The target is shikimate kinase from a Porticoccaceae bacterium, possibly one domain of it, and the binder is a nanobody. Residues are numbered sequentially along each chain as shown.

Target sequence: MDEDLDNIEAKKDSIVLIGMPGAGKTTIAPLLAEKLGWSLIDTDDNIETAACKSCQEIVDQYGYLYFRNLEEKELISINLENHVIATGGSAVYSIAGMSHLKSRSMVIFMQISFEDLLHRKLDMKNRGIASKTGQTFHETYLERQPLYHKYADCTVDCSGKSRDQVLNEILDLIES

Starting binder sequence: EVQLVESGGGLVQAGGSLRLSCVASGITISGRLMAWYRQPPGNERDWVATIQNGVSAYADSVKGRFTVSRDNAKNTLYLQMNSLEPEDTATYYCWDEKKNIWGQGTLVTVSS

Predicted starting complex, target first:
């Protein structure tokens, strides 16, 4: 079985960004990919393209567990060599998806305080997040933080920082 | 230097209650995201509950039975555990997110 030899020598040739919606993953990932000369994957974009529906439409029509199933299939299918991967906020609910990503990627948690996240969402009225029925945004935030910390290889605190500051901190983490 | 010290563990019969305490030093816990975890014998640490600013979230297995709270004047985080089951047997750890610091843990044993 040739799989054993390849898995033993797995490289960290990909970068995965995890974190809450609004943390800046979709802003930072393209910039990071450009700096590294790597390809960009946005898992939510891939899900939306395959379904011909927005993530919110999928959740509204079929429920959050259905969406997480689609998300897990997307995560498991990703080519991890020389990619920057922006994940959806609920990616960390997938044990199999995160195990695949962690096998060959540096997983970076883009942490943001709840207060800063709320300020960013003020002009994004009625935007949904794939969360449990009846769960508030703050409760979802608190539920997800342990999962982000569980899977992260590194954490960047994005609170109160500019896009350039966050990008430079990530580049410093990758270089070390 | 930040330290978290858990206490209040012990042996309890199924259906019973315990309150765990986590006293923090070197930080002021007000406004911080803090959590309880537990490690059952021979298993990995599992998340139990998180609290920040009067809002809390719970693992499904403990929801309705456990309550996390804090007393800012005593710089102490609490976990009230009710309707305990043998499956709740574990070493319970307090965790501070910002510093990524753990306590030493306190053992809870629930006998049937």
């Amino acid at each position: 079985m040739d799989e054993d030899l390849d898995n033993i020598e797995a490289k960290k040739d990909s970068i995965v960004l995890i974190g809450m919606p609004g943390a800046g993953k979709t802003t930072i990932a393209p910039l990071l990919a450009e700096k590294l000369g790597w390809s960009l994957i946005d898992t939510d974009d891939n899900i939306e393209t395959a379904a011909c529906k927005s993530c919110q439409e999928i959740v509204d029509q079929y429920g959050y567990l259905y969406f997480r199933n689609l998300e897990e299939k997307e995560l498991i299918s990703i080519n991890l060599e020389n990619h920057v991967i922006a994940t959806g906020g609920s990616a960390v609910y997938s044990i199999a998806g995160m195990s695949h990503l962690k096998s060959r990627s540096m997983v970076i948690f883009m942490q943001i305080s709840f207060e800063d996240l709320l300020h960013r969402k003020l002009d994004m009225k009625n935007r949904g997040i794939a969360s449990k029925t009846g769960q508030t945004f703050h409760e979802t935030y608190l539920e997800r933080q342990p999962l982000y910390h569980k899977y992260a290889d590194c954490t960047v605190d994005c609170s109160g920082k500019s896009r350039d500051q966050v990008l430079n901190e990530i580049l410093d983490l990758i270089e070390s | 230097e930040v330290q978290l010290v858990e206490s209040g563990g012990g042996l309890v019969q199924a259906g019973g209650s315990l309150r765990l305490s986590c006293v923090a030093s070197g930080i002021t816990i007000s406004g911080r995201l803090m959590a309880w975890y537990r490690q059952p014998p021979g298993n990995e640490r599992d998340w139990v509950a998180t609290i920040q600013n009067g809002v809390s979230a719970y693992a499904d297995s403990v929801k309705g039975r456990f309550t996390v709270s804090r007393d800012n004047a005593k710089n102490t985080l609490y976990l009230q555990m009710n309707s305990l089951e043998p499956e709740d047997t574990a070493t319970y750890y307090c965790w501070d997110e910002k510093k990524n610091i753990w306590g030493q843990g306190t053992l809870v044993t629930v006998s049937s």

Every structure and every outcome described here is computed, not measured in a laboratory.

Mutant 1: A57→V

Computationally, the binder carrying A57→V binds favorably compared with the working design, which at this point is the starting sequence. Residue 57 sits in CDR2. As alanine it packs against L142 and E143 of the target; as valine it keeps L142 and exchanges E143 for E139. The framework residue W47 also gives up its contact with E143. A likely reason for the gain is that valine offers more nonpolar surface to the leucine. The mutation is kept, and V57 becomes part of the working design.

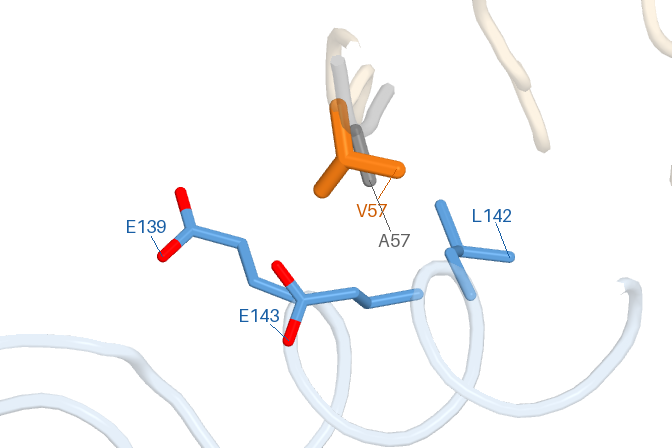
Close-up of A57→V, with the old side chain in gray, the new one in orange and target residues E139, L142 and E143 in blue. The close-ups each come from a single predicted structure, whose polar contacts are dashed; the text counts only contacts that most of the models share.

Mutant 2: S56→E

Change: S56→E. Predicted effect on the binder's hold on the target: looser. S56 is the CDR2 neighbor of V57, and in the working design it makes only a glancing contact with the target's L142. Glutamate makes no lasting contact with the target at all. Leucine is nonpolar and gives a negative charge nothing to pair with, which may be why the longer side chain brings no benefit. The working design keeps its serine.

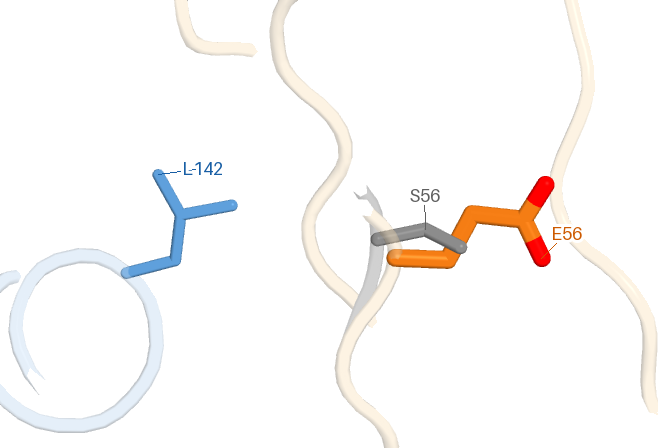
Close-up of S56→E beside target residue L142.

Mutant 3: Q52→F/N53→G/S56→N

Should Q52→F/N53→G/S56→N be adopted, the target is predicted to be held much more weakly. All three mutations lie in CDR2. Beforehand, Q52 hydrogen-bonds to the target's H138 and packs against L142, while N53 lightly touches E115 and H138, and S56 brushes L142. Afterwards none of the three positions holds a steady contact, and the binder is modelled in a different pose. Losing the polar side chain of Q52 may matter, since phenylalanine cannot replace its hydrogen bond, but the three mutations came together and cannot be separated. None is carried forward.

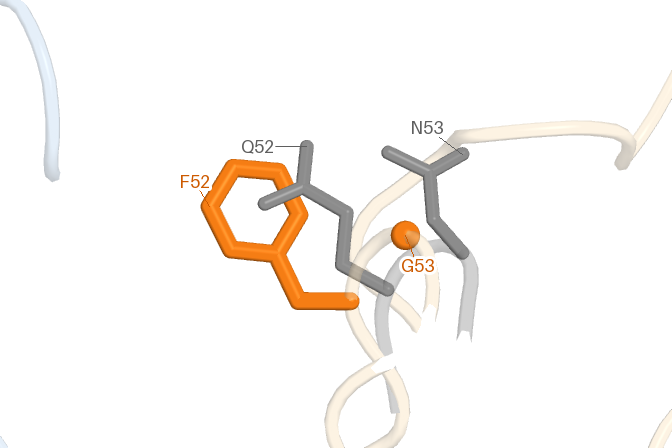
Close-up of Q52→F and N53→G, with the old binder laid onto the new pose; no target residue is close enough to be drawn.

Mutant 4: L33→I/I51→L/S56→N

In comparison to the working design, the binder carrying L33→I/I51→L/S56→N shows a predicted loss of affinity for the target. L33, in CDR1, packs against the target's Y141, L142 and Q145; isoleucine there keeps the first two and loses Q145. In CDR2, residue 51 touches L142 only lightly, whether isoleucine or leucine, and residue 56 shifts its faint contact from L142 to E139. W95 in CDR3 gains a contact with P146, evidently not enough to compensate. The lost Q145 contact is a plausible contributor, though the trio does not show which mutation is responsible. The working design is unchanged.

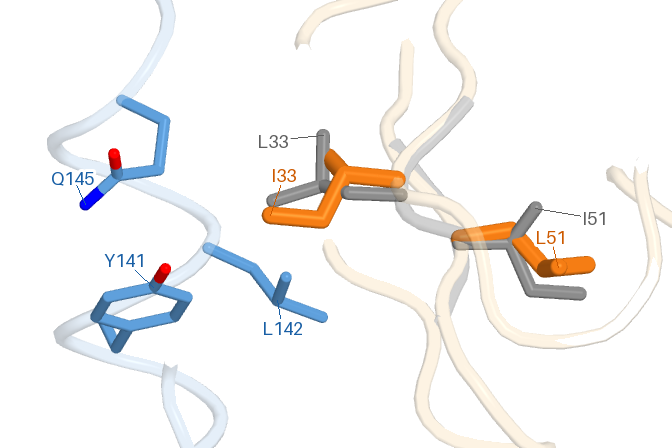
Close-up of L33→I and I51→L near target residues Y141, L142 and Q145.

Mutant 5: E97→S

The E97→S change seems, by prediction, to hurt. E97 belongs to CDR3. It hydrogen-bonds to the target's Q111 and H149 and also packs against H149. Serine can hydrogen-bond in principle, but here it only grazes those two residues. Its side chain is probably too short to take over glutamate's role. E97 stays.

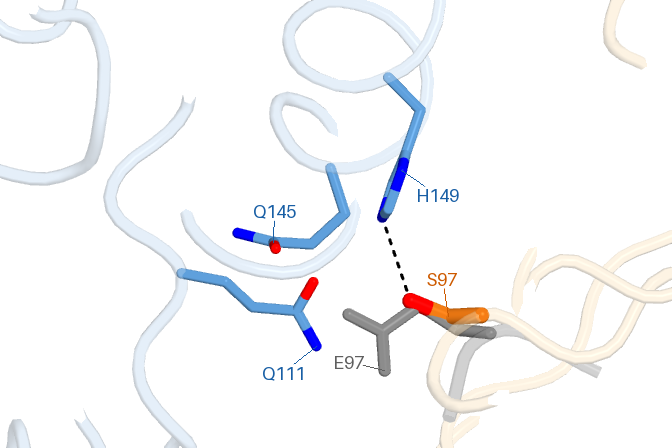
Close-up of E97→S with target residues Q111, Q145 and H149.

Mutant 6: V55→Y

Computationally, the binder carrying V55→Y binds far less favorably than the working design. V55, in CDR2, packs against three neighbors on one target helix: H138, E139 and L142. Tyrosine holds on to H138 alone. The bigger aromatic side chain has more surface but makes fewer contacts, so the likely problem is size: there seems to be little room for it here. Valine remains at position 55.

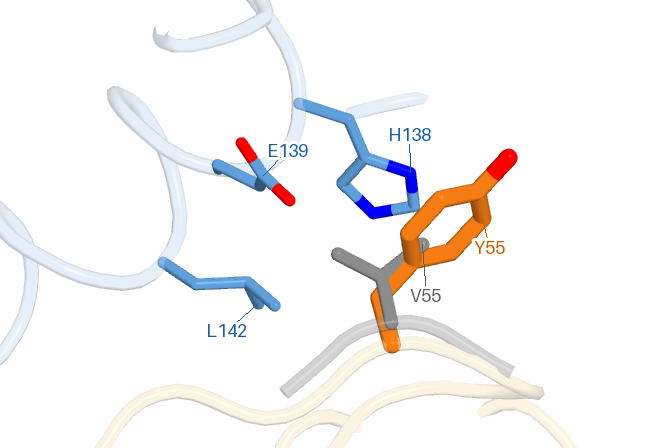
Close-up of V55→Y with target residues H138, E139 and L142.

Mutant 7: E97→T

Change: E97→T. Predicted effect on the binder's hold on the target: looser. The glutamate's hydrogen bonds to the target's Q111 and H149, along with its packing on H149, give way to slight touches on the same two residues. Threonine, like serine, carries a hydroxyl on a short side chain, and reach again looks like the limitation. The working design retains E97.

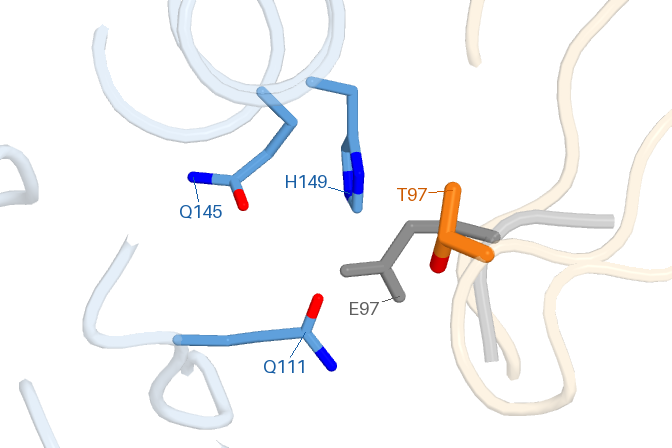
Close-up of E97→T with target residues Q111, Q145 and H149.

Mutant 8: I51→P/S56→T/V57→A

Should I51→P/S56→T/V57→A be adopted, the target is predicted to be held much more weakly. This CDR2 trio returns position 57 to alanine, which trades the target's E139 for E143 while keeping L142. P51 loses the light touch on L142 that I51 had, and T56 brushes both E139 and L142. Nearby, W47 regains E143 and V55 loses E139. These exchanges are modest and do not explain so large a drop. Proline is unusually rigid and may disturb the loop, but that is only an inference about one member of a group. All three mutations are dropped.

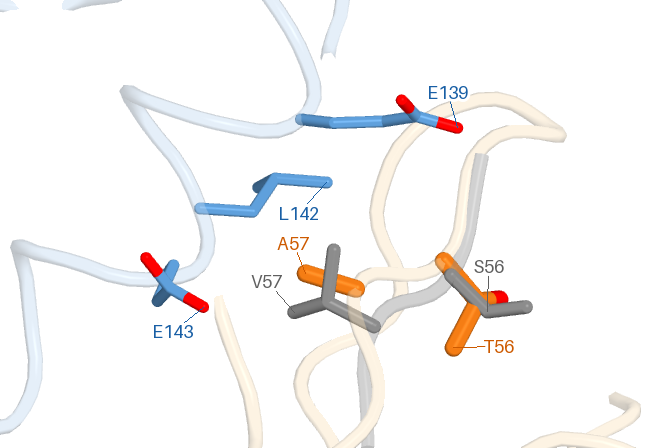
Close-up of V57→A and S56→T with target residues E139, L142 and E143.

Mutant 9: T50→F/E97→Q/K99→L

In comparison to the working design, the binder carrying T50→F/E97→Q/K99→L shows a predicted gain in affinity for the target. In CDR2, T50 packs only against the target's L142, whereas F50 reaches L142, Q145, P146 and H149. In CDR3, Q97 replaces the glutamate's hydrogen bonds to Q111 and H149 with packing on Q111 and a hydrogen bond to Y141. Residue 99 has no steady target contact before or after. Elsewhere, L33 loses Q145 and V57 loses E139. The broad nonpolar face of phenylalanine is a reasonable explanation for the gain, but this mutant alone cannot divide the credit. All three mutations enter the working design.

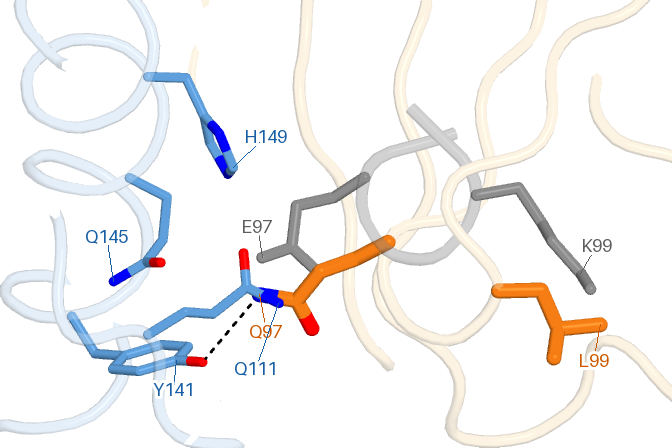
Close-up of E97→Q and K99→L with target residues Q111, Y141, Q145 and H149.

Mutant 10: V55→T

The V55→T change seems, by prediction, to do nothing much either way. Valine packs against the target's H138, E139 and L142. Threonine keeps its packing on E139 and L142 and meets H138 through a hydrogen bond instead. The two side chains are close in size, so the exchange of a nonpolar contact for a polar one may roughly balance. Valine stays in the working design.

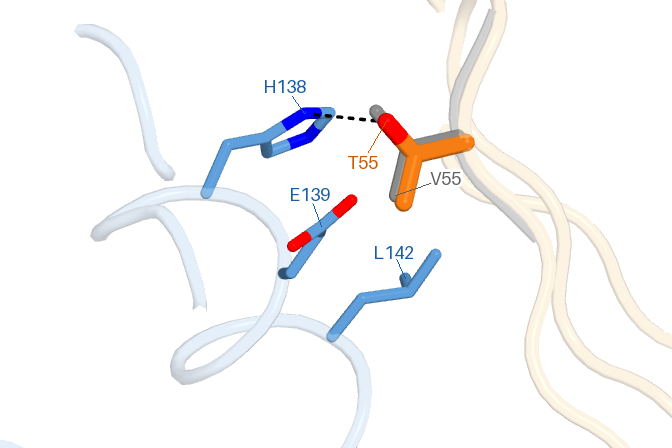
Close-up of V55→T with target residues H138, E139 and L142.

Mutant 11: G31→T

Computationally, the binder carrying G31→T binds comparably to the working design. G31 lies in CDR1 at the margin of the interface, where it just touches the target's E115. Threonine does the same and no more. With so little contact on either side of the change, a neutral result is unsurprising. The glycine is retained.

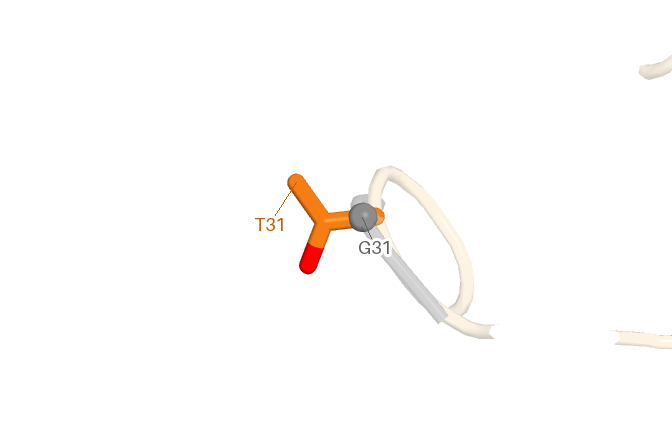
Close-up of G31→T; no target residue is close enough to be drawn.

Mutant 12: L33→F

Change: L33→F. Predicted effect on the binder's hold on the target: much looser. In the working design L33 packs against the target's Y141 and L142. With phenylalanine the modelling settles on no trustworthy arrangement of the two proteins, so the new contacts cannot be read. The larger, flat ring may not fit where leucine does, but that remains a guess. L33 stays.

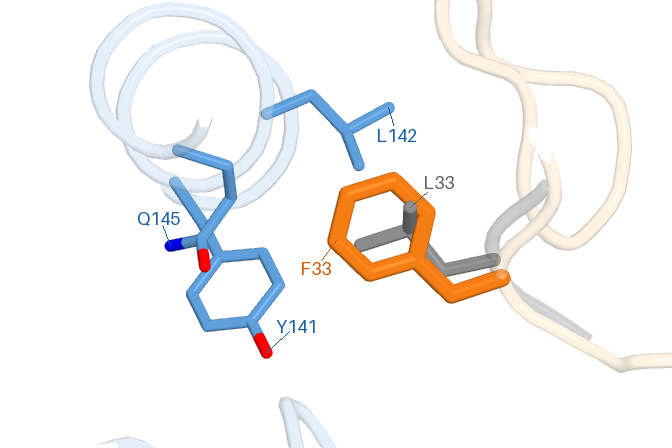
Close-up of L33→F with target residues Y141, L142 and Q145.

Mutant 13: K98→G

Should K98→G be adopted, the target is predicted to be held more tightly. K98, in CDR3, has no steady contact with the target. Glycine, which has no side chain, comes just within touch of D157, and the adjacent Q97 gains a hydrogen bond to H149. Removing a bulky, charged side chain may let this part of the loop sit better, though the contacts explain the gain only in part. G98 joins the working design.

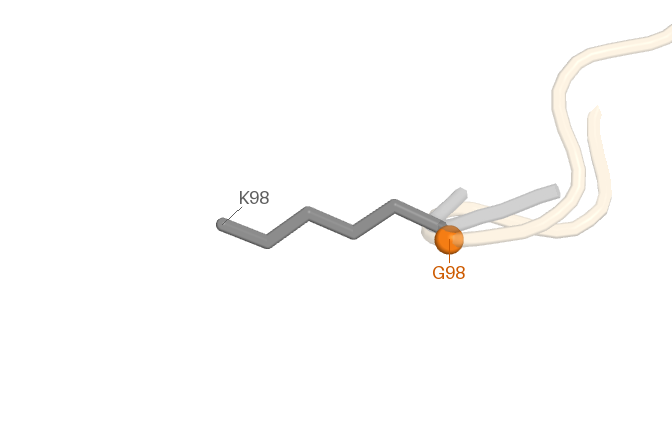
Close-up of K98→G; no target residue is close enough to be drawn.

Mutant 14: F50→L

In comparison to the working design, the binder carrying F50→L shows a predicted loss of affinity for the target. F50 packs against the target's L142, Q145, P146 and H149; leucine keeps only L142 and P146. Neighbors partly fill in: L33 regains Q145, Q97 gains a hydrogen bond to Q111, and V57 swaps E143 for E139. That is apparently not enough. Both side chains are nonpolar, so the advantage of phenylalanine probably lies in its larger aromatic surface. F50 is retained.

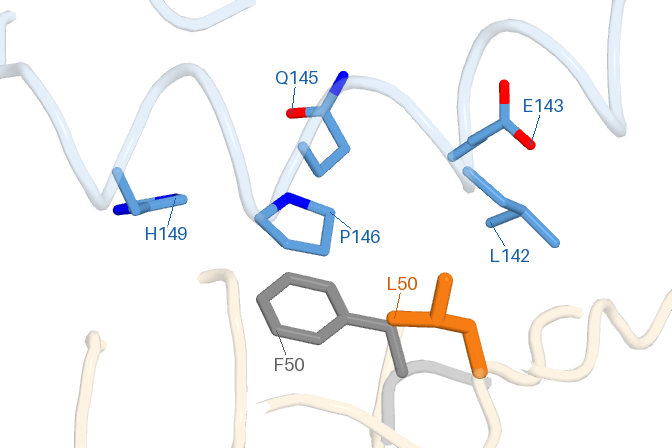
Close-up of F50→L with target residues L142, E143, Q145, P146 and H149.

Mutant 15: S56→A

The S56→A change seems, by prediction, to make no real difference. Serine lightly touches the target's L142, and so does alanine. The two are similar in size, and the serine hydroxyl has no evident partner on the target, so losing it should cost little. The working design keeps S56.

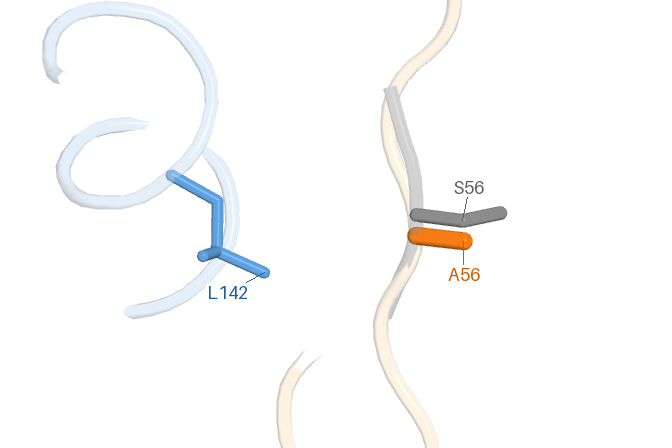
Close-up of S56→A beside target residue L142.

Mutant 16: F50→T/N53→G/V57→A

Computationally, the binder carrying F50→T/N53→G/V57→A binds far less favorably than the working design. T50 keeps only L142 of the four target residues that F50 packs against. G53 loses a faint touch on H138, while A57 still packs against L142 and E143, as V57 did. In CDR3, Q97 gives up its hydrogen bond to H149 and packs on Q145, which L33 also reaches. The shrunken contact at position 50 is a likely part of the loss, but the mutations were made together. None is adopted.

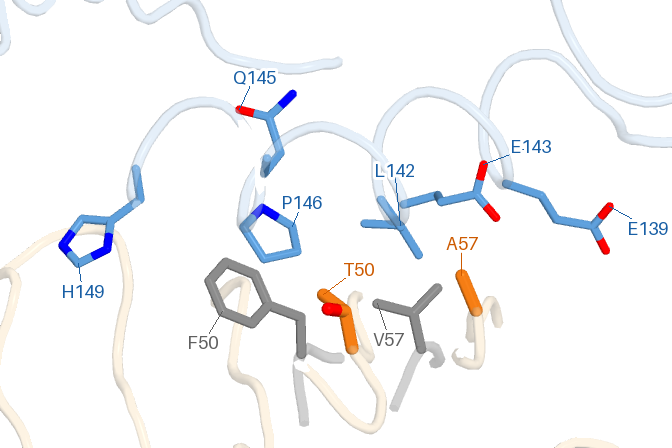
Close-up of F50→T and V57→A with target residues E139, L142, E143, Q145, P146 and H149.

Mutant 17: F50→Q/Q52→L/V55→F

Change: F50→Q/Q52→L/V55→F. Predicted effect on the binder's hold on the target: much looser. Before the change, F50 packs against the target's L142, Q145, P146 and H149, Q52 packs on and hydrogen-bonds to H138, and V55 covers H138, E139 and L142. Afterwards no dependable complex is modelled, so there are no new contacts to interpret. The trio swaps polar and nonpolar character at positions 50 and 52 and adds bulk at 55; any of these could contribute. The working design stands.

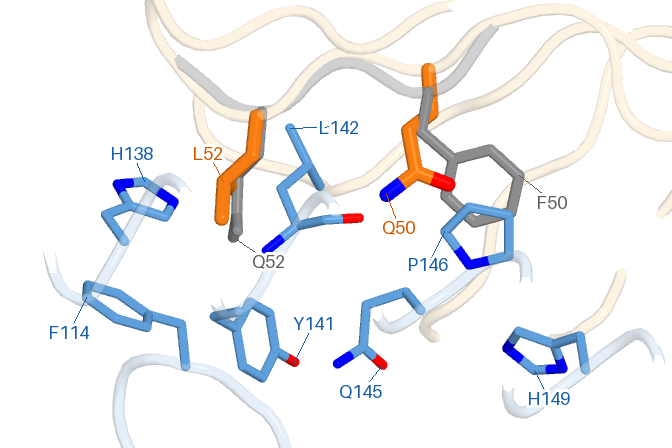
Close-up of F50→Q and Q52→L, with the mutant laid onto the earlier design's pose and target residues F114, H138, Y141, L142, Q145, P146 and H149.

The best design

The best design overall is the one reached with K98→G. It carries A57→V, T50→F, E97→Q, K99→L and K98→G, and its predicted binding is far better than that of the starting nanobody.

Final binder sequence: EVQLVESGGGLVQAGGSLRLSCVASGITISGRLMAWYRQPPGNERDWVAFIQNGVSVYADSVKGRFTVSRDNAKNTLYLQMNSLEPEDTATYYCWDQGLNIWGQGTLVTVSS

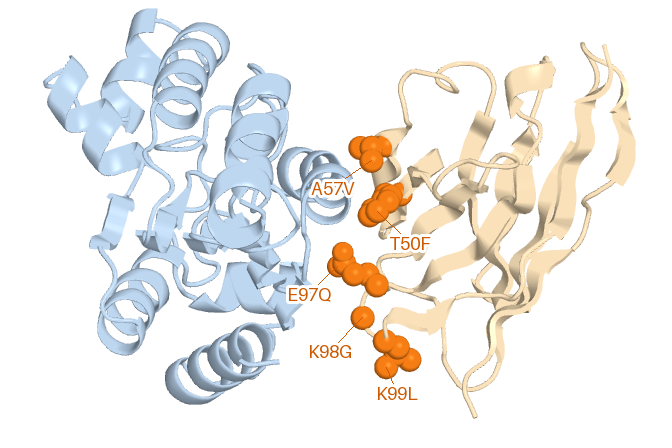
The whole final complex, with the target in pale blue, the binder in pale orange and the side chains that differ from the start as orange spheres.

What this target wants from a binder

The predictions favor a nonpolar CDR2 surface set against the target helix that carries H138, E139, L142 and E143, extending to Q145, P146 and H149. Position 50 is best filled by a large aromatic: phenylalanine outperforms leucine in a direct comparison. Position 57 favors valine over alanine. Position 55 wants a compact side chain; valine and threonine serve equally well, while tyrosine is much worse. In CDR1, position 33 favors leucine, and phenylalanine should be avoided there.

Polar contacts matter around this nonpolar core. Q52 bonds to H138 and is best left alone, although it was only ever changed alongside other residues. Position 97 needs a side chain long enough to reach Q111 and H149: serine and threonine fall short of glutamate. Glutamine works in the best design, but it arrived with two other mutations, so its own merit over glutamate is unproven, as is that of L99.

At position 98, glycine is favored over lysine. Positions 31 and 56 tolerate small changes without reward, but a glutamate at 56 is predicted to weaken binding. The broader caution is to avoid bulk at 33 and 55, short side chains at 97, and anything that shrinks the aromatic contact at 50.